# Tuning a minibinder against a DUF427 domain-containing protein

The starting design is a 66-residue minibinder whose three helices lie mostly against loops of its target, a DUF427 domain-containing protein from the fungal group Leotiomyceta. All structures and outcomes here are computed rather than measured, with each effect judged by comparing predicted interfaces.

Target sequence, possibly one domain of the protein: MQKITGMFHHHHDKDKSGSSHHATASINGTNIADANSYEFVEGTIYFPLSSLKDAESLLVPSNKQYTCPWKGESQYYDLQVGGQTYKDAAWAYPTPLAKAAHIKDHIAFDRSIVKTEKH

Starting binder: EEEELPPPPEEAEREAAAPKGGGEAALRRFLALLERNIRISRRRGLTDEEIAKVSSIQIRRFLRAQ

Backbone model:
Amino acid sequence: MQKITGMFHHHHDKDKSGSSHHATASINGTNIADANSYEFVEGTIYFPLSSLKDAESLLVPSNKQYTCPWKGESQYYDLQVGGQTYKDAAWAYPTPLAKAAHIKDHIAFDRSIVKTEKH
Amino acid sequence: EEEELPPPPEEAEREAAAPKGGGEAALRRFLALLERNIRISRRRGLTDEEIAKVSSIQIRRFLRAQ
């Protein structure tokens, strides 16, 4: 098991106020992301990587492959939370195509595994 | 304004590695998938260069699985 990206070394938690772009993610009652901004694409919330709680422990790269015809090549992750591993429960587009540039440095969660809410 | 949408393709069971068995049937299924994806790319307004980049990834993956 290993970290995939060095960009997770420093999470900067921004203070937030009640903006219309507040979103949270949790799994089995454990909060894993809390964002004051997000992107919404194809019915899915894309959280900034900086909004993840303890991203270095949370994310484990997985081998699931999917190439989107307009977003580009995806990277999937297992989620590790509370001693549990949730296979292929998240994905990102680290090198998105131009039409998906807005989700660079964002991650989305499988809604059958992770509870996500917009506030 | 949000509407309920079908599950995103990233949640769905995507075609895994290229179809097993190889041969003509596998190639024809792959070509059909590739054509469909190119149509989606064009509808989304991707440039020819972007379409080539994405298609090349899919082609290489298919060829490696043979």

On binder helix 1, Pro8, Pro9 and Glu10 cover an aromatic patch around target Tyr66 and Trp91, while Glu11 pairs with target Arg111. Helix 2 lays Asn37, Ile40, Ser41 and Arg44 along target Pro69 and Trp70. Helix 3 brings Ile57, Gln58 and Arg61 to target Thr67.

Each mutant is compared with the template, the best design so far. Edits always refer to binder residues.

## Gln58→Tyr

This mutant is predicted to bind more tightly. Gln58 only rests against target Thr67, whereas tyrosine keeps that packing and adds a hydrogen bond to the Thr67 backbone. A rigid ring tipped with a hydroxyl probably suits a loop with exposed backbone groups. Tyr58 enters the template.

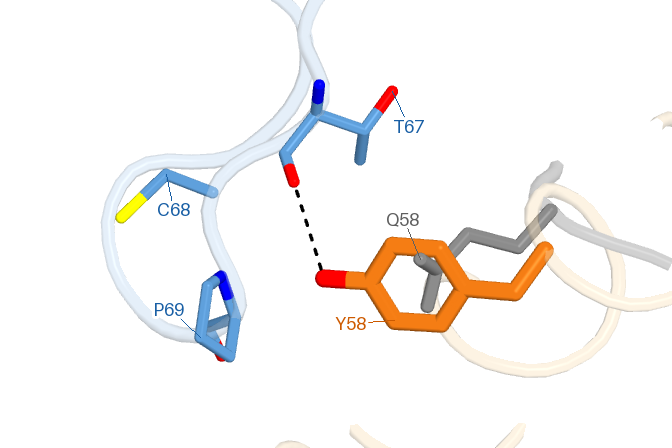
Gln58→Tyr, with the old side chain in gray, the new one in orange, and target Thr67, Cys68 and Pro69 in blue. Only one of the repeated predictions is pictured each time, with dashes for its possible hydrogen bonds; the text follows the consensus of the predictions, so the two can differ.

## Glu10→Ala + Ile40→Leu + Arg44→Glu

Predicted affinity falls sharply, and the binder can no longer be placed reliably. In the template, Glu10 forms a salt bridge with target Lys71 and a hydrogen bond with target Tyr93, Ile40 touches target Pro69, and Arg44 pairs with target Glu42. Alanine strips away a well-connected carboxylate, and Glu44 would face a like charge. Either could be costly, but the edits cannot be judged separately here.

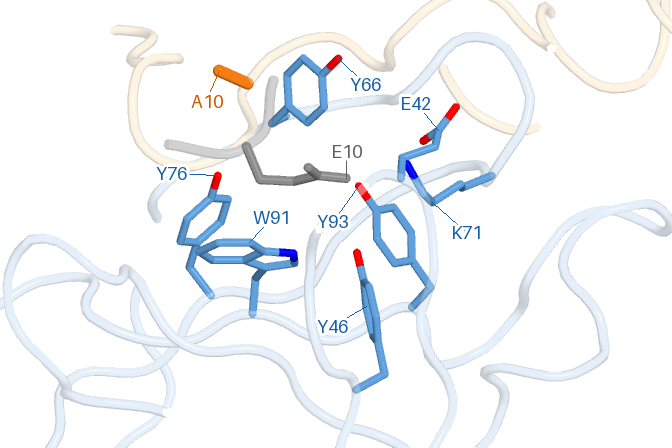
Glu10→Ala among target residues including Tyr66, Lys71, Trp91 and Tyr93.

## Leu5→Pro

Predicted affinity is essentially unchanged. Leu5, in the loop before helix 1, only grazes target Gly43 and Arg111, and proline makes no lasting contact. There seems to be little to lose here in this pose. The template keeps leucine.

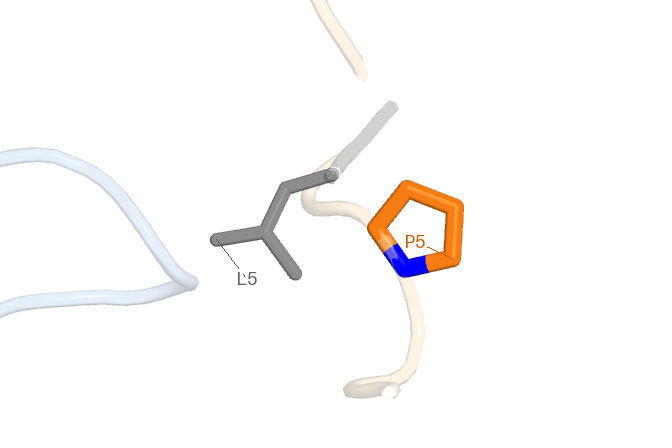
Leu5→Pro, with the old binder laid onto the new pose and no target residue near enough to draw.

## Glu11→Asp + Asn37→Trp

The pair is predicted to bind far more weakly, with no dependable pose. Aspartate shortens the side chain that reaches target Arg111, while tryptophan puts a large ring where Asn37 fits against target Pro69. Lost reach and crowding are both plausible causes.

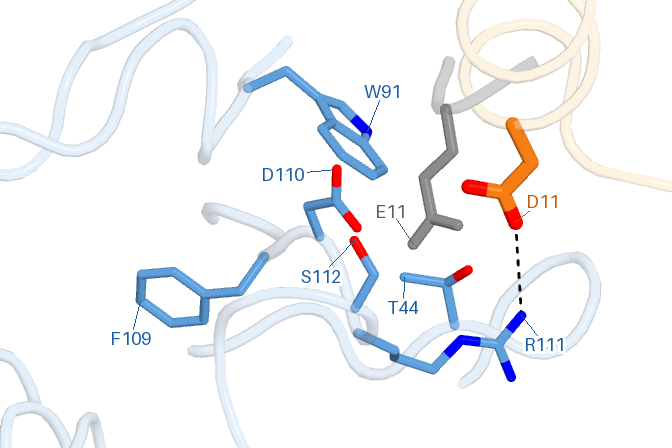
Glu11→Asp beside target Trp91, Asp110 and Arg111.

## Pro8→Leu + Ser41→Val

These edits bring a large fall in predicted affinity and leave the binder's position uncertain. Pro8 had rested on target Trp91, a commonly favorable pairing of rings. Ser41 had formed a hydrogen bond to the backbone of target Pro69, which valine's side chain cannot do. Either loss may contribute.

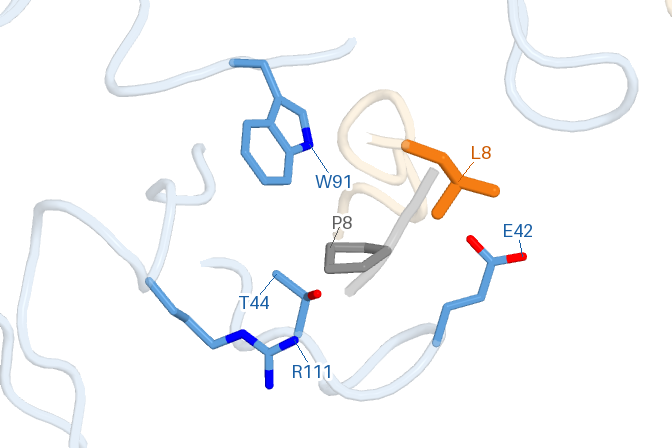
Pro8→Leu, laid onto the template's pose, near target Glu42, Thr44, Trp91 and Arg111.

## Ser41→Ala

With this single edit, the design is predicted to bind much more weakly and has no well-defined placement. Alanine is serine without its hydroxyl, so crowding is an unlikely explanation. The hydrogen bond to the backbone of target Pro69 appears to be an important anchor for this template.

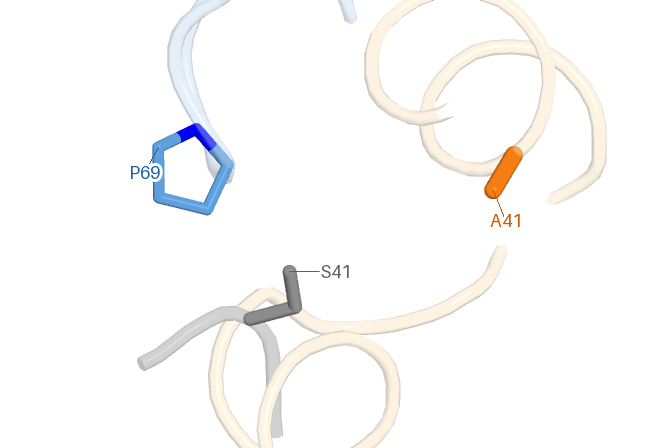
Ser41→Ala, laid onto the template's pose, next to target Pro69.

## Glu11→Asp

Predicted affinity falls. Glu11 packs against target Trp91 and Asp110 and holds target Arg111 through a salt bridge and a hydrogen bond to its backbone. Aspartate, one methylene shorter, merely brushes the first two and loses the arginine. Since the charge is the same, reach is the likely issue. The fall is milder than with Glu11→Asp + Asn37→Trp, suggesting that tryptophan adds harm of its own in that pair.

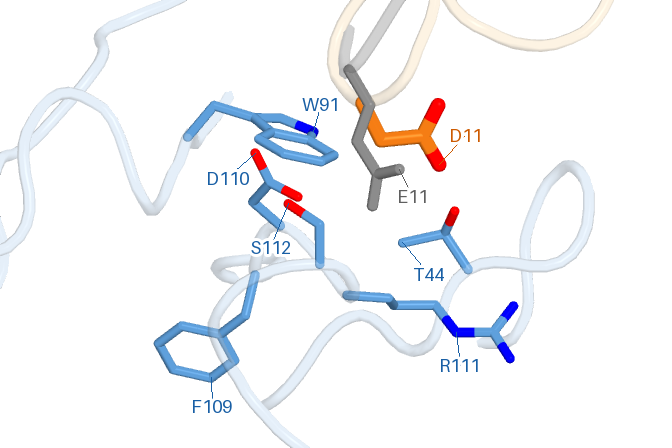
Glu11→Asp with target Thr44, Trp91 and the stretch from Phe109 to Ser112.

## Ser41→Phe + Tyr58→Trp + Arg61→Leu

This mutant is predicted to bind far more weakly, and no trustworthy pose emerges. All three original side chains make hydrogen bonds: Ser41 to target Pro69, and Tyr58 and Arg61 to target Thr67. Their more hydrophobic replacements probably cannot reproduce that pattern. Given the result for Ser41→Ala, losing the serine might be sufficient, so little can be concluded about the other two edits.

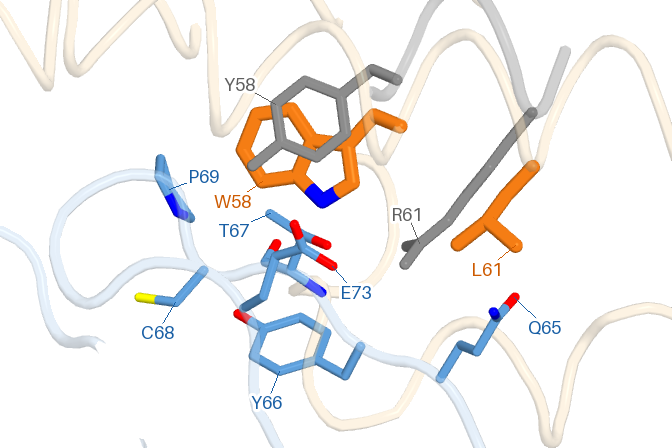
Tyr58→Trp + Arg61→Leu, laid onto the template's pose, beside target Gln65 through Pro69 and Glu73.

## Arg44→Trp

Predicted affinity falls steeply, and the binder finds no convincing fit. Arg44 both lies against target Trp70 and forms a salt bridge with target Glu42. Tryptophan gives up the positive charge and replaces a flexible chain with a broad, rigid ring. An aromatic neighbor on the target does not necessarily leave room for another aromatic.

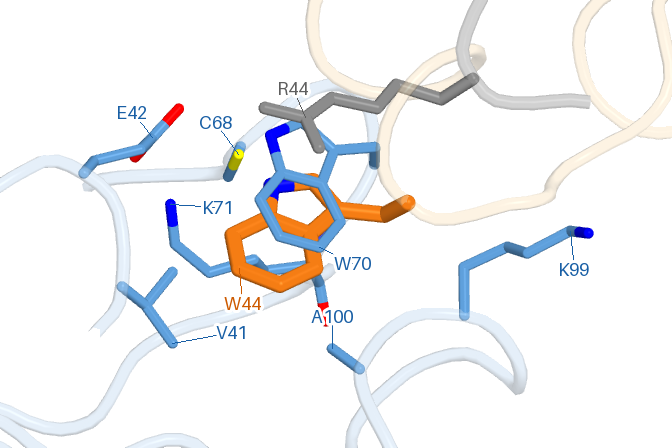
Arg44→Trp, laid onto the template's pose, near target Glu42, Trp70 and Lys99.

## Glu11→Arg + Glu35→Arg + Arg44→Lys

Predicted affinity rises. Arg11 still packs against target Trp91, but trades the pairing with target Arg111 for a salt bridge to target Asp110, previously a like-charged neighbor. Lys44 stays on target Trp70 while losing the bridge to target Glu42, and binder Leu46 gains contact with target Lys99. Position 35, on helix 2, has no stable target contact in either form.

Better charge matching at position 11 is a plausible explanation, although no mutant isolates it. All three edits enter the template.

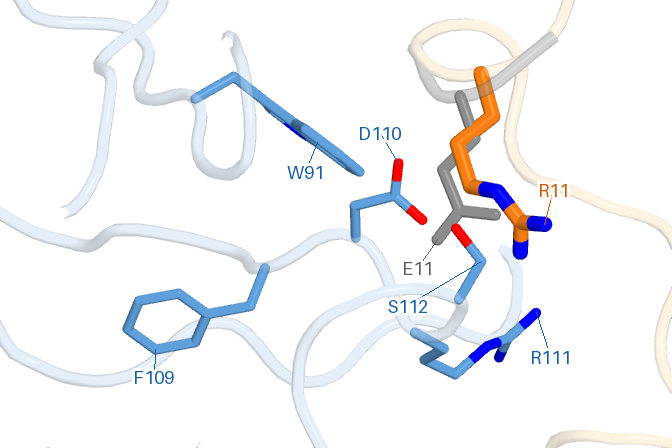
Glu11→Arg beside target Trp91, Asp110 and Arg111.

## Arg11→Glu + Pro19→Phe

Together, these edits give a design predicted to bind much more tightly. The pose shifts, and the restored Glu11 lies against target Tyr66 instead of target Trp91 and Asp110. Binder Glu4 and Leu5 now pack against target Glu42, with Leu5 adding a backbone hydrogen bond. Binder Pro9 leaves that glutamate, and Glu10 escapes its like charge while giving up contact with target Tyr66.

Neither proline nor phenylalanine at position 19 keeps contact with the target. Because proline disrupts helical hydrogen bonding, replacing it may let helix 1 settle differently, though this edit is not tested alone. The mutant becomes the template.

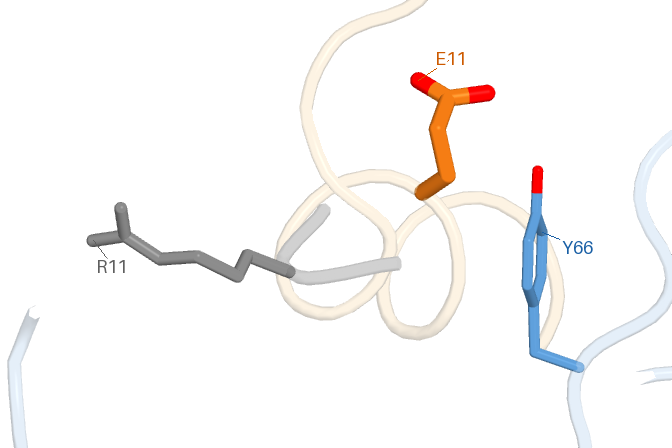
Arg11→Glu near target Tyr66, with the old binder laid onto the new pose.

## Glu11→Tyr + Tyr58→Phe

The result is a fall in predicted affinity. Tyr11 retains the contact with target Tyr66, but Phe58, lacking a hydroxyl, loses both the hydrogen bond and the packing at target Thr67. Binder Glu4 and Leu5 also release target Glu42. A new backbone hydrogen bond from Pro8 to target Tyr76 and a salt bridge from Glu13 to target Lys64 apparently do not compensate. This fits a useful role for the Tyr58 hydroxyl, although Tyr11 may share the blame.

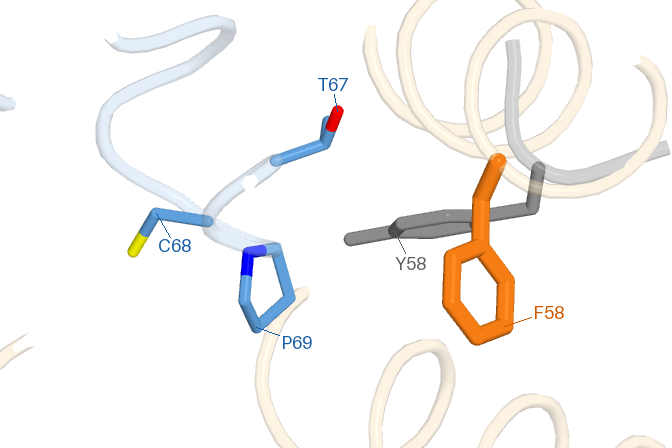
Tyr58→Phe beside target Thr67, Cys68 and Pro69.

## Leu5→Pro + Ser41→Ala + Tyr58→Phe

This combination is predicted to bind more weakly. Pro5, Ala41 and Phe58 still touch target Glu42, Pro69 and Thr67, respectively, but each position loses its hydrogen bond. Proline has no backbone NH to donate, and the other two lack hydroxyls. Gains elsewhere, including binder Glu13 pairing with target Lys64, seem insufficient.

Context matters here: Leu5 now has a bond to lose that it lacked in the earlier pose, and Ala41 no longer prevents the binder from being placed.

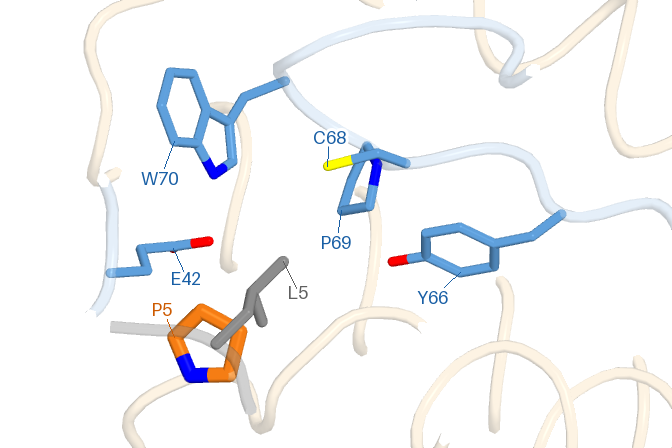
Leu5→Pro near target Glu42, Tyr66, Pro69 and Trp70.

## Lys44→Arg

Predicted affinity holds about level. Both side chains lie against target Trp70. Arginine regains the salt bridge with target Glu42, while the backbone hydrogen bond from Lys44 to target Lys99 disappears. The exchange looks even, suggesting that either long, positive side chain serves. Lys44 stays.

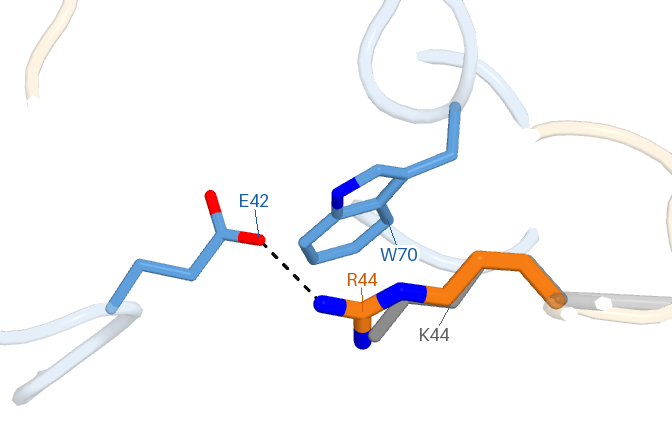
Lys44→Arg with target Glu42 and Trp70.

## Glu3→Gln + Leu46→Tyr + Glu50→Pro

The mutant is predicted to bind about as tightly as the template. Tyr46, in the loop between helices 2 and 3, keeps leucine's contact with target Trp70, reaches target Leu97 and Lys99, and hydrogen-bonds to the backbones of target Trp70 and Lys99. Meanwhile, Pro50 loses the hydrogen bond to the backbone of target Ala98, and Gln3 loses a faint contact with target Glu42. Gains and losses may cancel, or each may matter little. None of the edits is kept.

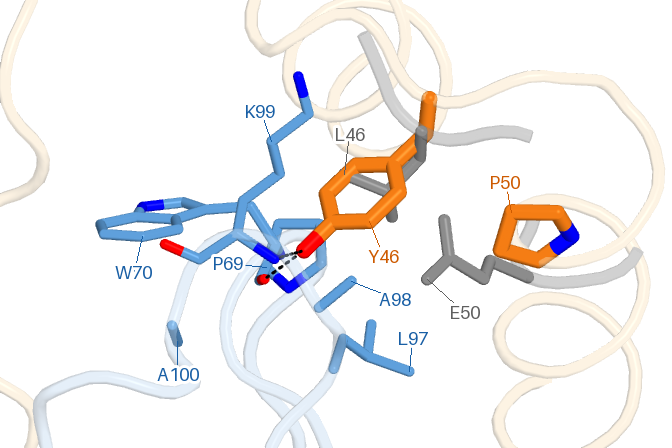
Leu46→Tyr + Glu50→Pro near target Trp70, Leu97, Ala98 and Lys99.

## Ser41→Ala + Ala52→Leu + Tyr58→Arg

Here predicted affinity falls. Ala41 loses its hydrogen bond and only skims target Pro69. Arg58 preserves the bond to the backbone of target Thr67 but lacks the ring's packing, although binder Val54 now contacts that threonine. Position 52, on helix 3, makes no consistent contact before or after. The changes at 41 and 58 are the likelier causes, and the template stands.

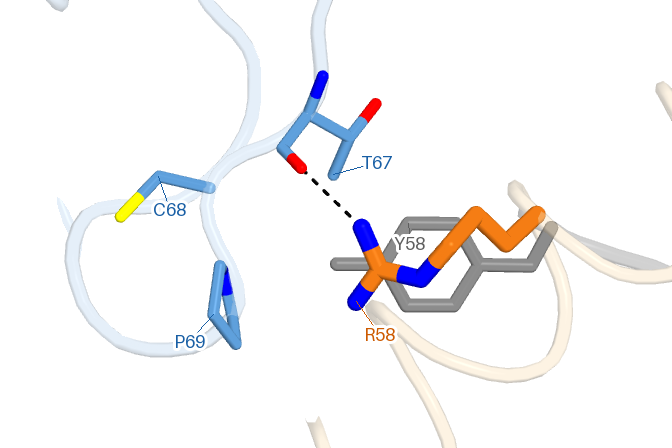
Tyr58→Arg beside target Thr67, Cys68 and Pro69.

## The final design

The best design is the template produced by Arg11→Glu + Pro19→Phe. It differs from the start by Pro19→Phe + Glu35→Arg + Arg44→Lys + Gln58→Tyr and is predicted to bind far more tightly, with a confidently modelled interface.

Final binder: EEEELPPPPEEAEREAAAFKGGGEAALRRFLALLRRNIRISRRKGLTDEEIAKVSSIYIRRFLRAQ

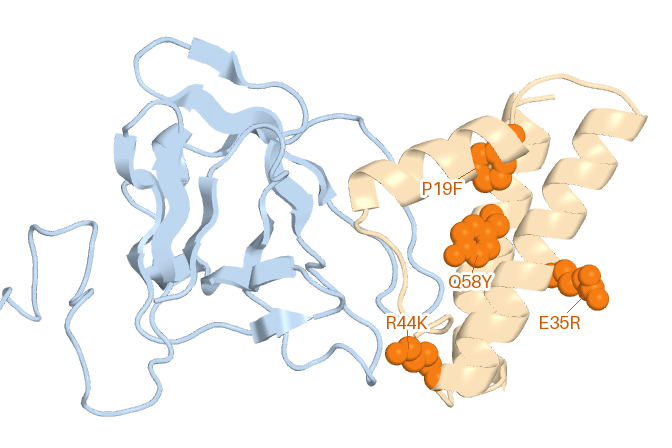
The final complex, with the target in pale blue, the binder in pale orange, and side chains that differ from the start as orange spheres.

## What this target wants from a binder

The predictions favor close packing combined with hydrogen bonds to the backbone of the target loop from Tyr66 to Trp70. On the binder, that means a small hydroxyl-bearing serine at 41, tyrosine at 58, and flexible, positive lysine or arginine at 44. Binder Asn37 and Ile40 support these at target Pro69, as does Ile57 at target Thr67.

In the favored pose, binder Pro8, Glu11, Ala12 and Glu15 gather around target Tyr66, Pro8 and Pro9 cover target Trp91, and the Leu5 backbone bonds to target Glu42. This arrangement comes with phenylalanine instead of proline at binder position 19, so residues outside the interface also deserve attention.

The predictions disfavor removing the Ser41 hydroxyl, placing tryptophan at 44 or probably at 37, and shortening Glu11 in the earlier pose. Combined edits also caution against replacing Tyr58, making position 44 acidic, or putting proline at 5 once that backbone is engaged.